The target is a bacterial metalloregulator, a transcription factor of the ArsR/SmtB family, and the binder is a nanobody. All structures and outcomes here are computed; none is measured.

Target sequence: METITLHHSAPQAVSLLKAMANERRLLILCYLLEGELSVGTMSDRLELSQSALSQHLAWLRRDGLVATRKESQTVFYRLRSQEVKSMIQLLQQMYC

Starting nanobody, numbered sequentially along the chain: EVQLVESGGGLVQAGGSLRLSCVASGIERKMPFSAWYRQPPGNERDWVATIIFGLTFYADSVKGRFTVSRDNAKNTLYLQMNSLEPEDTATYYCWDYFNKIWGQGTLVTVSS

Predicted complex (target, then binder):
Amino acid sequence: METITLHHSAPQAVSLLKAMANERRLLILCYLLEGELSVGTMSDRLELSQSALSQHLAWLRRDGLVATRKESQTVFYRLRSQEVKSMIQLLQQMYC
Amino acid sequence: EVQLVESGGGLVQAGGSLRLSCVASGIERKMPFSAWYRQPPGNERDWVATIIFGLTFYADSVKGRFTVSRDNAKNTLYLQMNSLEPEDTATYYCWDYFNKIWGQGTLVTVSS
Repeated sequence: METITLHHSAPQAVSLLKAMANERRLLILCYLLEGELSVGTMSDRLELSQSALSQHLAWLRRDGLVATRKESQTVFYRLRSQEVKSMIQLLQQMYC
Repeated sequence: EVQLVESGGGLVQAGGSLRLSCVASGIERKMPFSAWYRQPPGNERDWVATIIFGLTFYADSVKGRFTVSRDNAKNTLYLQMNSLEPEDTATYYCWDYFNKIWGQGTLVTVSS
């Protein structure tokens, strides 16, 4: 956090909180701390159908919290938001 | 500095049980996001089970037989393995997702 002239507005904070306020989406973000993961790997680990997972990932992607990389027929997801990483760290400190 | 140490592996007959432990040292806080992986001889490391915020997830091959748990006071991750099969033979590793560190592994051998 060098020179930050931006201020956090309530709408930006609410948007972040809404994206994270779902058990499945929170777990997706936690798994992505590991690094890049494919949809298939996340589907298996979360015990979630690929269609349900894709809906959650679409939300996270639209909000800029995750990014994609395509390799052949496989799409990989990675964390993009530092605010998400900070929030996960705080939740870890509070509940674990 | 931060280390994970697995223990509890050994030789066991098919149908038997083992309990693995993973003790974390050098970590001031709990080990909240952790997993067990295993590497069968001559194969890649496979995911076994994960615990996140008290929620547990298992690979299909171990569901109903293995139970992951954590003792926060002892900063210890456990894997209770029941109804062991020869296919469960592997070196078992614990993994801390947040610090991105592996333990040294503990060997489990299941004989028929």

The nanobody's CDR2 lies against the target helix bearing L27, C30 and Y31, while CDR1 and CDR3 reach the target's C-terminal region around Q92. Framework Y37 hydrogen-bonds to target R45, and framework K63 forms a salt bridge with target E47. Mutations are always in the binder, and each trial is compared with the reference, the best design so far.

## Trial 1

Problem: What does I52L/L55V/K100Y do? In CDR2, I52 contacts target L27, C30 and Y31, and L55 contacts target E23 and L27. CDR3's K100 hydrogen-bonds to the backbone of target L33.

Solution: Predicted affinity falls sharply, and no reliable pose emerges. Valine's shorter reach or the loss of lysine's hydrogen bond could be responsible.

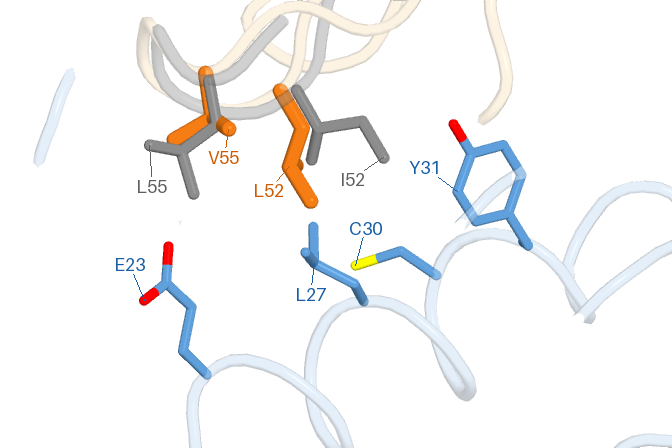
I52L and L55V near target E23, L27, C30 and Y31, with old side chains gray, new ones orange and target residues blue. Each close-up shows one of several predicted models, with close polar atoms joined by dashes; the text follows the consensus of the predictions, so the two can differ.

## Trial 2

Problem: CDR1's P32 rests on target Q92 and C96, while CDR2's T50 and I52 share target Y31. How does P32Q/T50D/I52D fare?

Solution: It is predicted to be very harmful, leaving the placement uncertain. Burying aspartates against a largely nonpolar surface is probably costly.

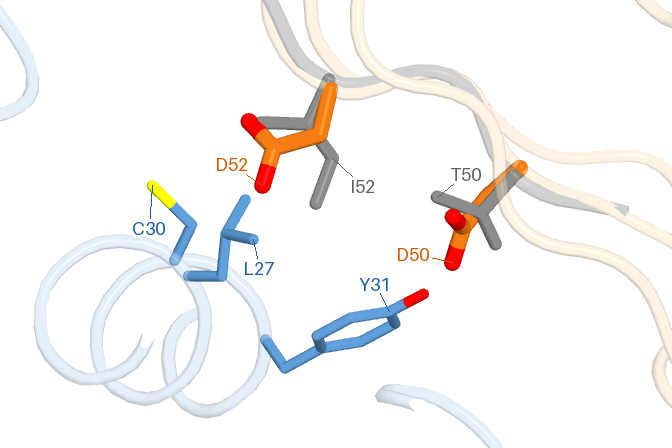
I52D and T50D, laid onto the reference pose, near target L27, C30 and Y31.

## Trial 3

Problem: CDR1's R29 grazes target Q93, P32 meets target Q92 and C96, and CDR3's F98 contacts target L33, Q89 and Q92. What follows from R29Q/P32D/F98Y?

Solution: Predicted affinity falls steeply, with no dependable pose. Removing proline may loosen CDR1, and tyrosine's hydroxyl may lack a partner.

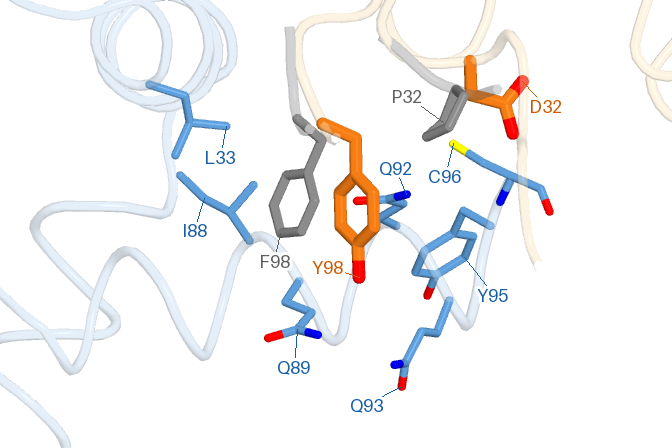
F98Y and P32D, laid onto the reference pose, near target L33, Q89, Q92 and C96.

## Trial 4

Problem: F33I/F53W/Y97P changes an aromatic residue in each CDR. F33 touches target C30 and L33, F53 target L91 and C96, and Y97 target Y31 and E34. What happens?

Solution: The combination is predicted to be severely harmful, and the model cannot settle on a complex. Tryptophan may be too bulky, and proline may distort CDR3.

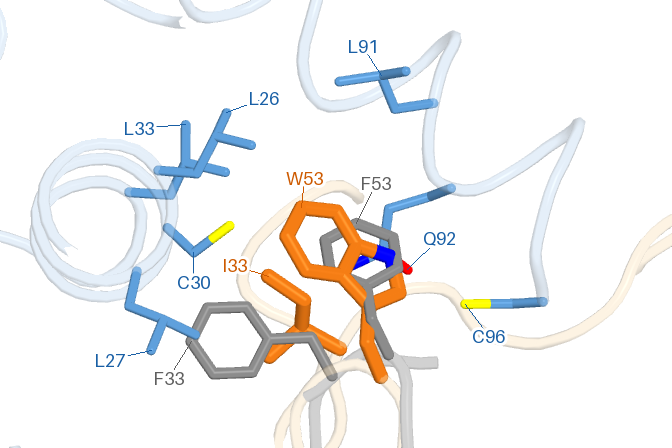
F53W and F33I near target C30, L33, L91 and C96.

## Trial 5

Problem: Binder I52 lies on target L27, C30 and Y31, and F98 on target L33, Q89 and Q92. What does I52V/F98S do?

Solution: Predicted affinity falls a long way, and the pose becomes unreliable. Both side chains shrink, plausibly leaving nonpolar target surface uncovered.

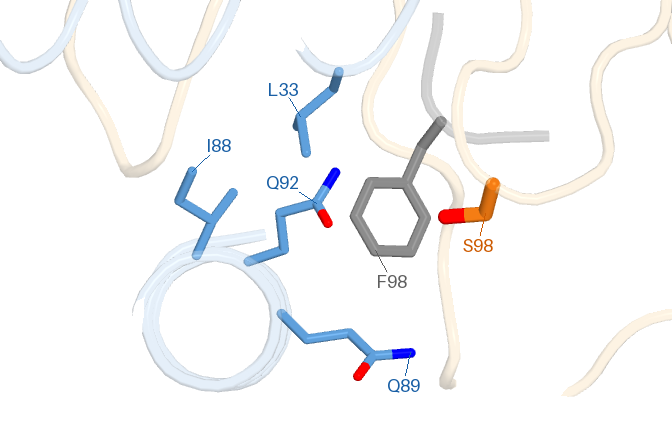
F98S near target L33, I88, Q89 and Q92.

## Trial 6

Problem: CDR2's I52 and F57 both touch target L27, and F57 also reaches target L46. How does I52E/F57R compare?

Solution: The pair is predicted to be highly harmful, yielding no trustworthy pose. Charges probably suit these leucines poorly, and the new arginine may be repelled by target R24 and R45.

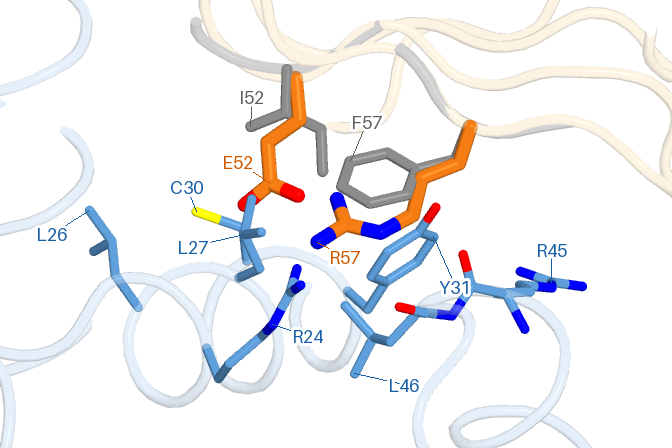
I52E and F57R, laid onto the reference pose, near target R24, L27, R45 and L46.

## Trial 7

Problem: Consider F33D/Y58W/Y97N. Binder F33 contacts target C30 and L33, CDR2's Y58 brushes target E47, and Y97 lies against target Y31 and E34. What is the effect?

Solution: Predicted affinity falls drastically, without a credible docking position. Losing the rings at binder positions 33 and 97 together may remove too much packing.

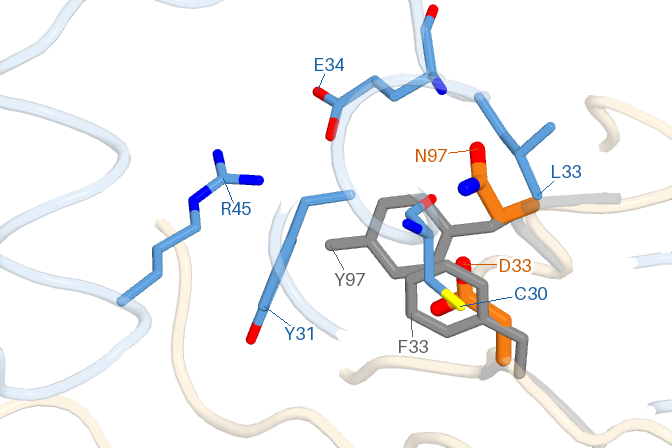
Y97N and F33D, laid onto the reference pose, near target C30, Y31, L33 and E34.

## Trial 8

Problem: Binder F33 sits on target C30 and L33, L55 on target E23 and L27, and F57 on target L27 and L46. What comes of F33G/L55H/F57L?

Solution: These mutations are predicted to be very harmful, and no clear pose forms. Glycine leaves a gap, while the other changes may weaken the cover over target L27.

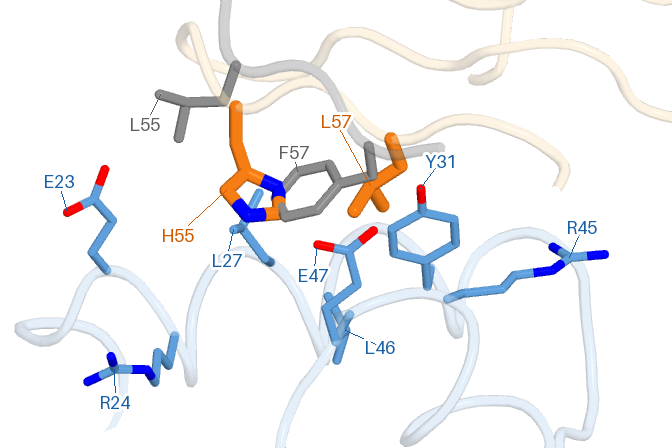
F57L and L55H near target E23, L27 and L46.

## Trial 9

Problem: Binder Y58 just reaches target E47, and F98 contacts target L33, Q89 and Q92. What does Y58N/F98L do?

Solution: It is predicted to be harmless but brings no clear gain, so the reference stays. N58 makes no lasting contact, and L98 keeps target L33 and Q92. Leucine apparently supplies enough nonpolar bulk without a ring.

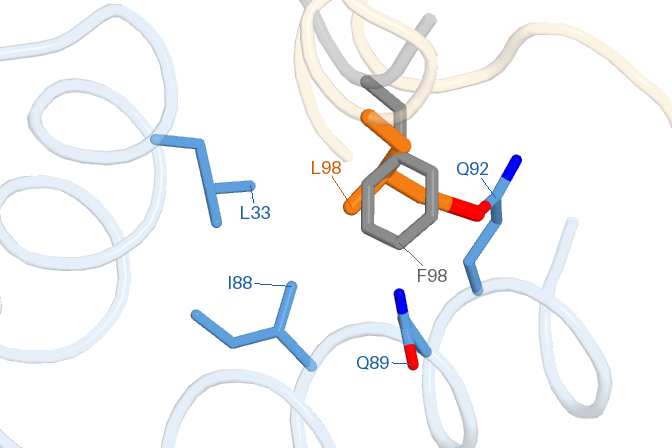
F98L near target L33, I88, Q89 and Q92.

## Trial 10

Problem: How does F33Y/Y58H/Y97D fare? Binder F33 meets target C30 and L33, Y58 skims target E47, and Y97 covers target Y31 and E34.

Solution: Predicted affinity falls heavily, and the placement is doubtful. Aspartate beside target E34 may be repelled, and the added hydroxyl at binder position 33 may fit poorly.

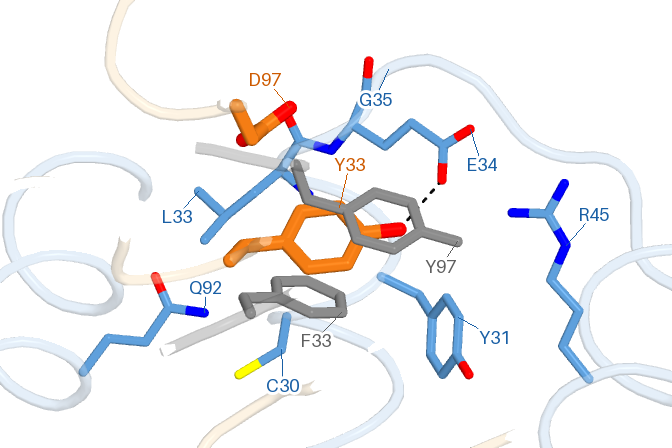
F33Y and Y97D near target C30, Y31, L33 and E34.

## Trial 11

Problem: Binder I52 touches target L27, C30 and Y31, while Y58 only brushes target E47. What does I52L/Y58R do?

Solution: Predicted affinity rises, and this design becomes the reference. L52 contacts target L26, L27 and C30, while R58 still only brushes target E47. Binder W47 gains target D44 and L46, though Y37 loses its hydrogen bond to target R45. Leucine may fit the helix better, or arginine may favor the acidic neighborhood. Trial 1's loss thus probably involved its other mutations.

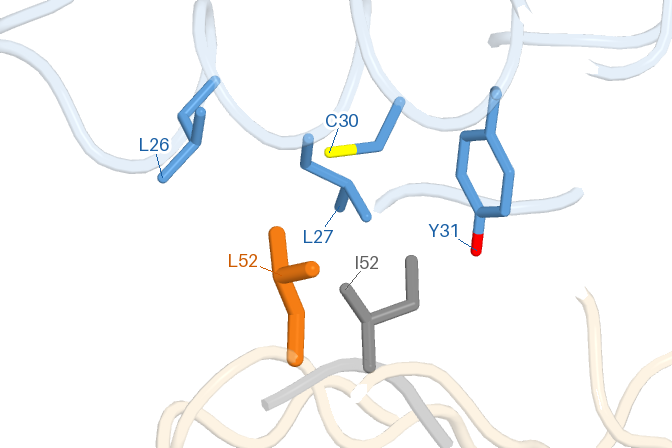
I52L near target L26, L27, C30 and Y31.

## Trial 12

Problem: Binder R29 now contacts target Q92, L55 target E23, and F98 target I88 and Q92. What follows from R29A/L55A/F98A?

Solution: The set is predicted to be strongly harmful, with no convincing pose. Alanine is probably too short to preserve these contacts.

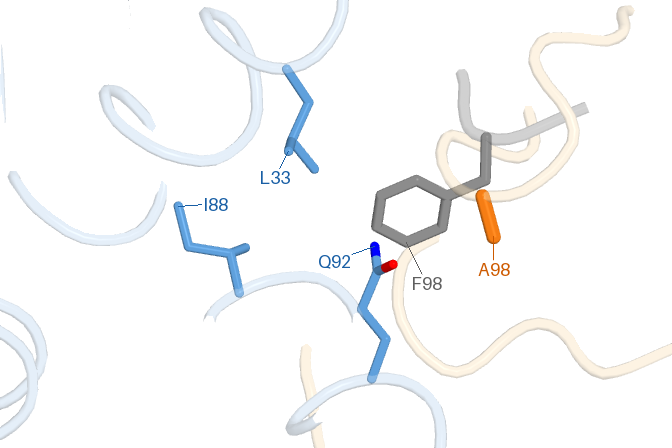
F98A near target L33, I88 and Q92.

## Trial 13

Problem: In CDR1, M31 has no stable contact, and F33 now lies on target L27, C30 and Y31. Binder F98 touches target I88 and Q92. What does M31F/F33N/F98L do?

Solution: It is predicted to be very helpful and becomes the reference, keeping I52L/Y58R. The pose shifts. N33 hydrogen-bonds to target Q92 through both side chain and backbone, L98 contacts target K85 and Q89, and F31 grazes target C96. Binder K30 gains a hydrogen bond to the backbone of target M94, and Y37 bonds to target E34 and R45. This polar network may explain the gain, although no mutation earns the credit alone.

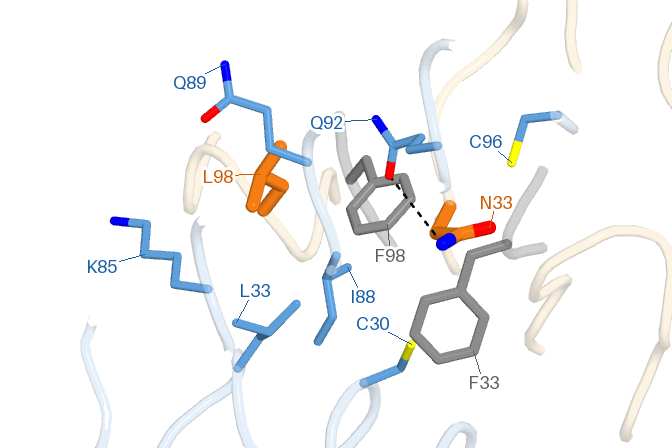
F33N and F98L near target C30, K85, Q89 and Q92.

## Trial 14

Problem: Binder F31 lightly touches target C96, and L52 covers target L27, C30 and Y31. How does F31M/L52N compare?

Solution: Predicted affinity falls sharply, and the pose is no longer dependable. Earlier designs dock with methionine at binder position 31, so the likelier cause is polar asparagine on a nonpolar patch.

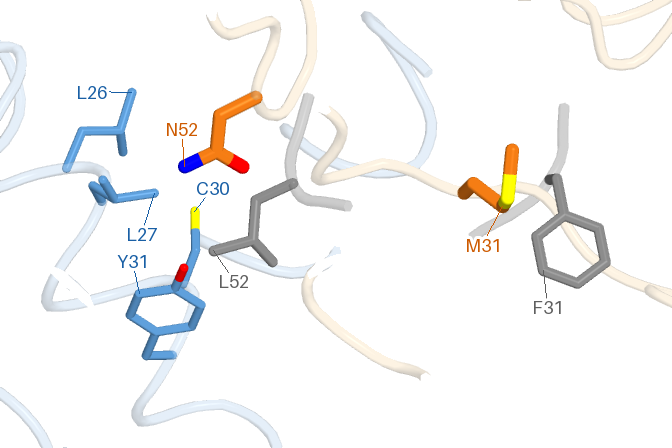
L52N and F31M near target L26, L27, C30 and Y31.

## Trial 15

Problem: Binder L52 contacts target L27, C30 and Y31, and F53 now nestles among target L26, C30, L91, Q92 and C96. What happens with L52F/F53W?

Solution: The pair is predicted to be severely harmful, giving no reliable complex. Enlarging both neighbors probably overcrowds the site.

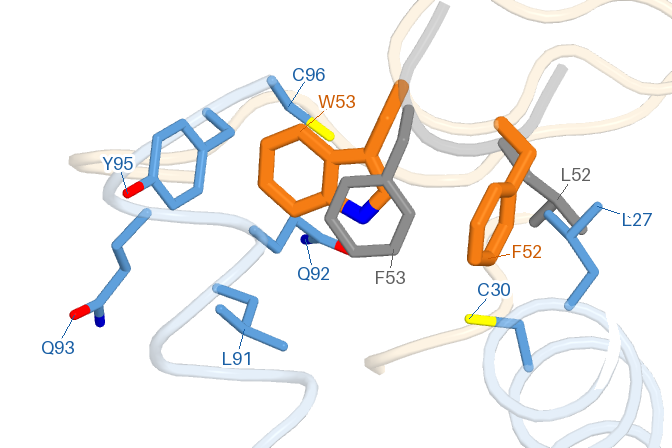
F53W and L52F, laid onto the reference pose, near target L27, C30, L91 and C96.

## Trial 16

Problem: CDR1's K30 hydrogen-bonds to the backbone of target Q93 and M94 and touches target C96. Binder L55 contacts target E23 and L27. What does K30R/L55Y do?

Solution: Predicted affinity holds about level, and the reference stays. R30 bonds to the backbone of target Q93 and C96, while Y55 keeps leucine's contacts and adds a hydrogen bond to target E23. Both seem to fill their predecessors' roles.

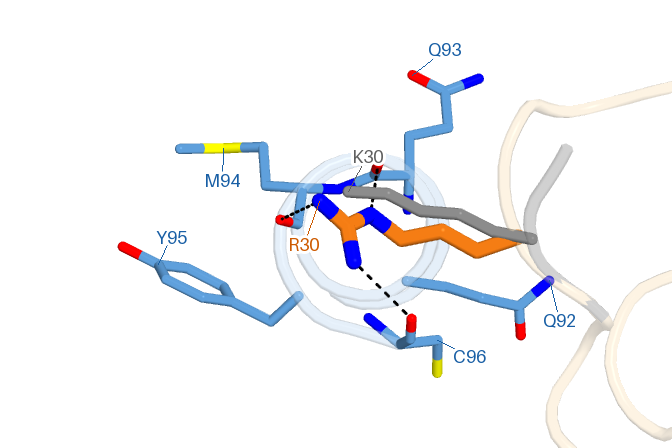
K30R near target Q93, M94 and C96.

## Trial 17

Problem: Binder F31 grazes target C96, L55 meets target E23 and L27, and L98 rests on target K85 and Q89. How does F31L/L55Y/L98G fare?

Solution: Predicted affinity falls greatly. L31 makes no lasting contact, Y55 again bonds to target E23, and G98 offers only a backbone hydrogen bond to target Q89. Binder K30 loses its bond to target M94, and N33 its backbone bond to target Q92. Since trial 16 tolerates Y55, the other two mutations are likelier causes.

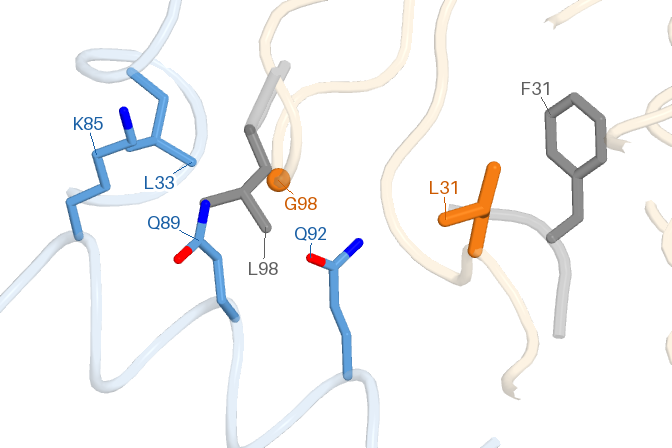
L98G and F31L near target L33, K85, Q89 and Q92.

## What the predictions favor

The best design comes from trial 13 and carries M31F/F33N/I52L/Y58R/F98L. Its interface is modelled with confidence, and its predicted affinity is far above the start.

Final sequence: EVQLVESGGGLVQAGGSLRLSCVASGIERKFPNSAWYRQPPGNERDWVATILFGLTFRADSVKGRFTVSRDNAKNTLYLQMNSLEPEDTATYYCWDYLNKIWGQGTLVTVSS

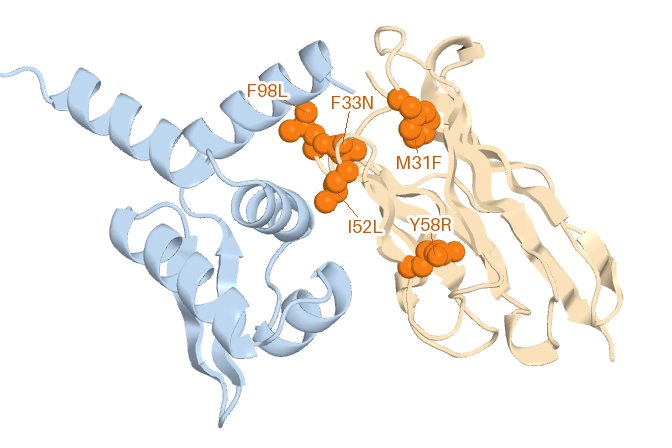
The whole final complex, with the target pale blue, the binder pale orange and side chains differing from the start as orange spheres.

The predictions favor a nonpolar CDR2 core over target L26, L27, C30, Y31 and L91, with leucine at binder position 52 and phenylalanine at 53 and 57. Binder position 55 accepts leucine or tyrosine. In CDR3, they favor Y97 against target Y31 and E34, and leucine or phenylalanine at 98.

Around this core they favor hydrogen bonds: lysine or arginine at binder position 30 for the target's C-terminal backbone, N33 for target Q92 in the shifted pose, and framework Y37 for target E34 and R45.

They disfavor polar or charged residues at binder position 52, tryptophan at 53, small side chains at 55 and 98, and replacing P32 or Y97. These warnings remain inferences, because every trial combines mutations.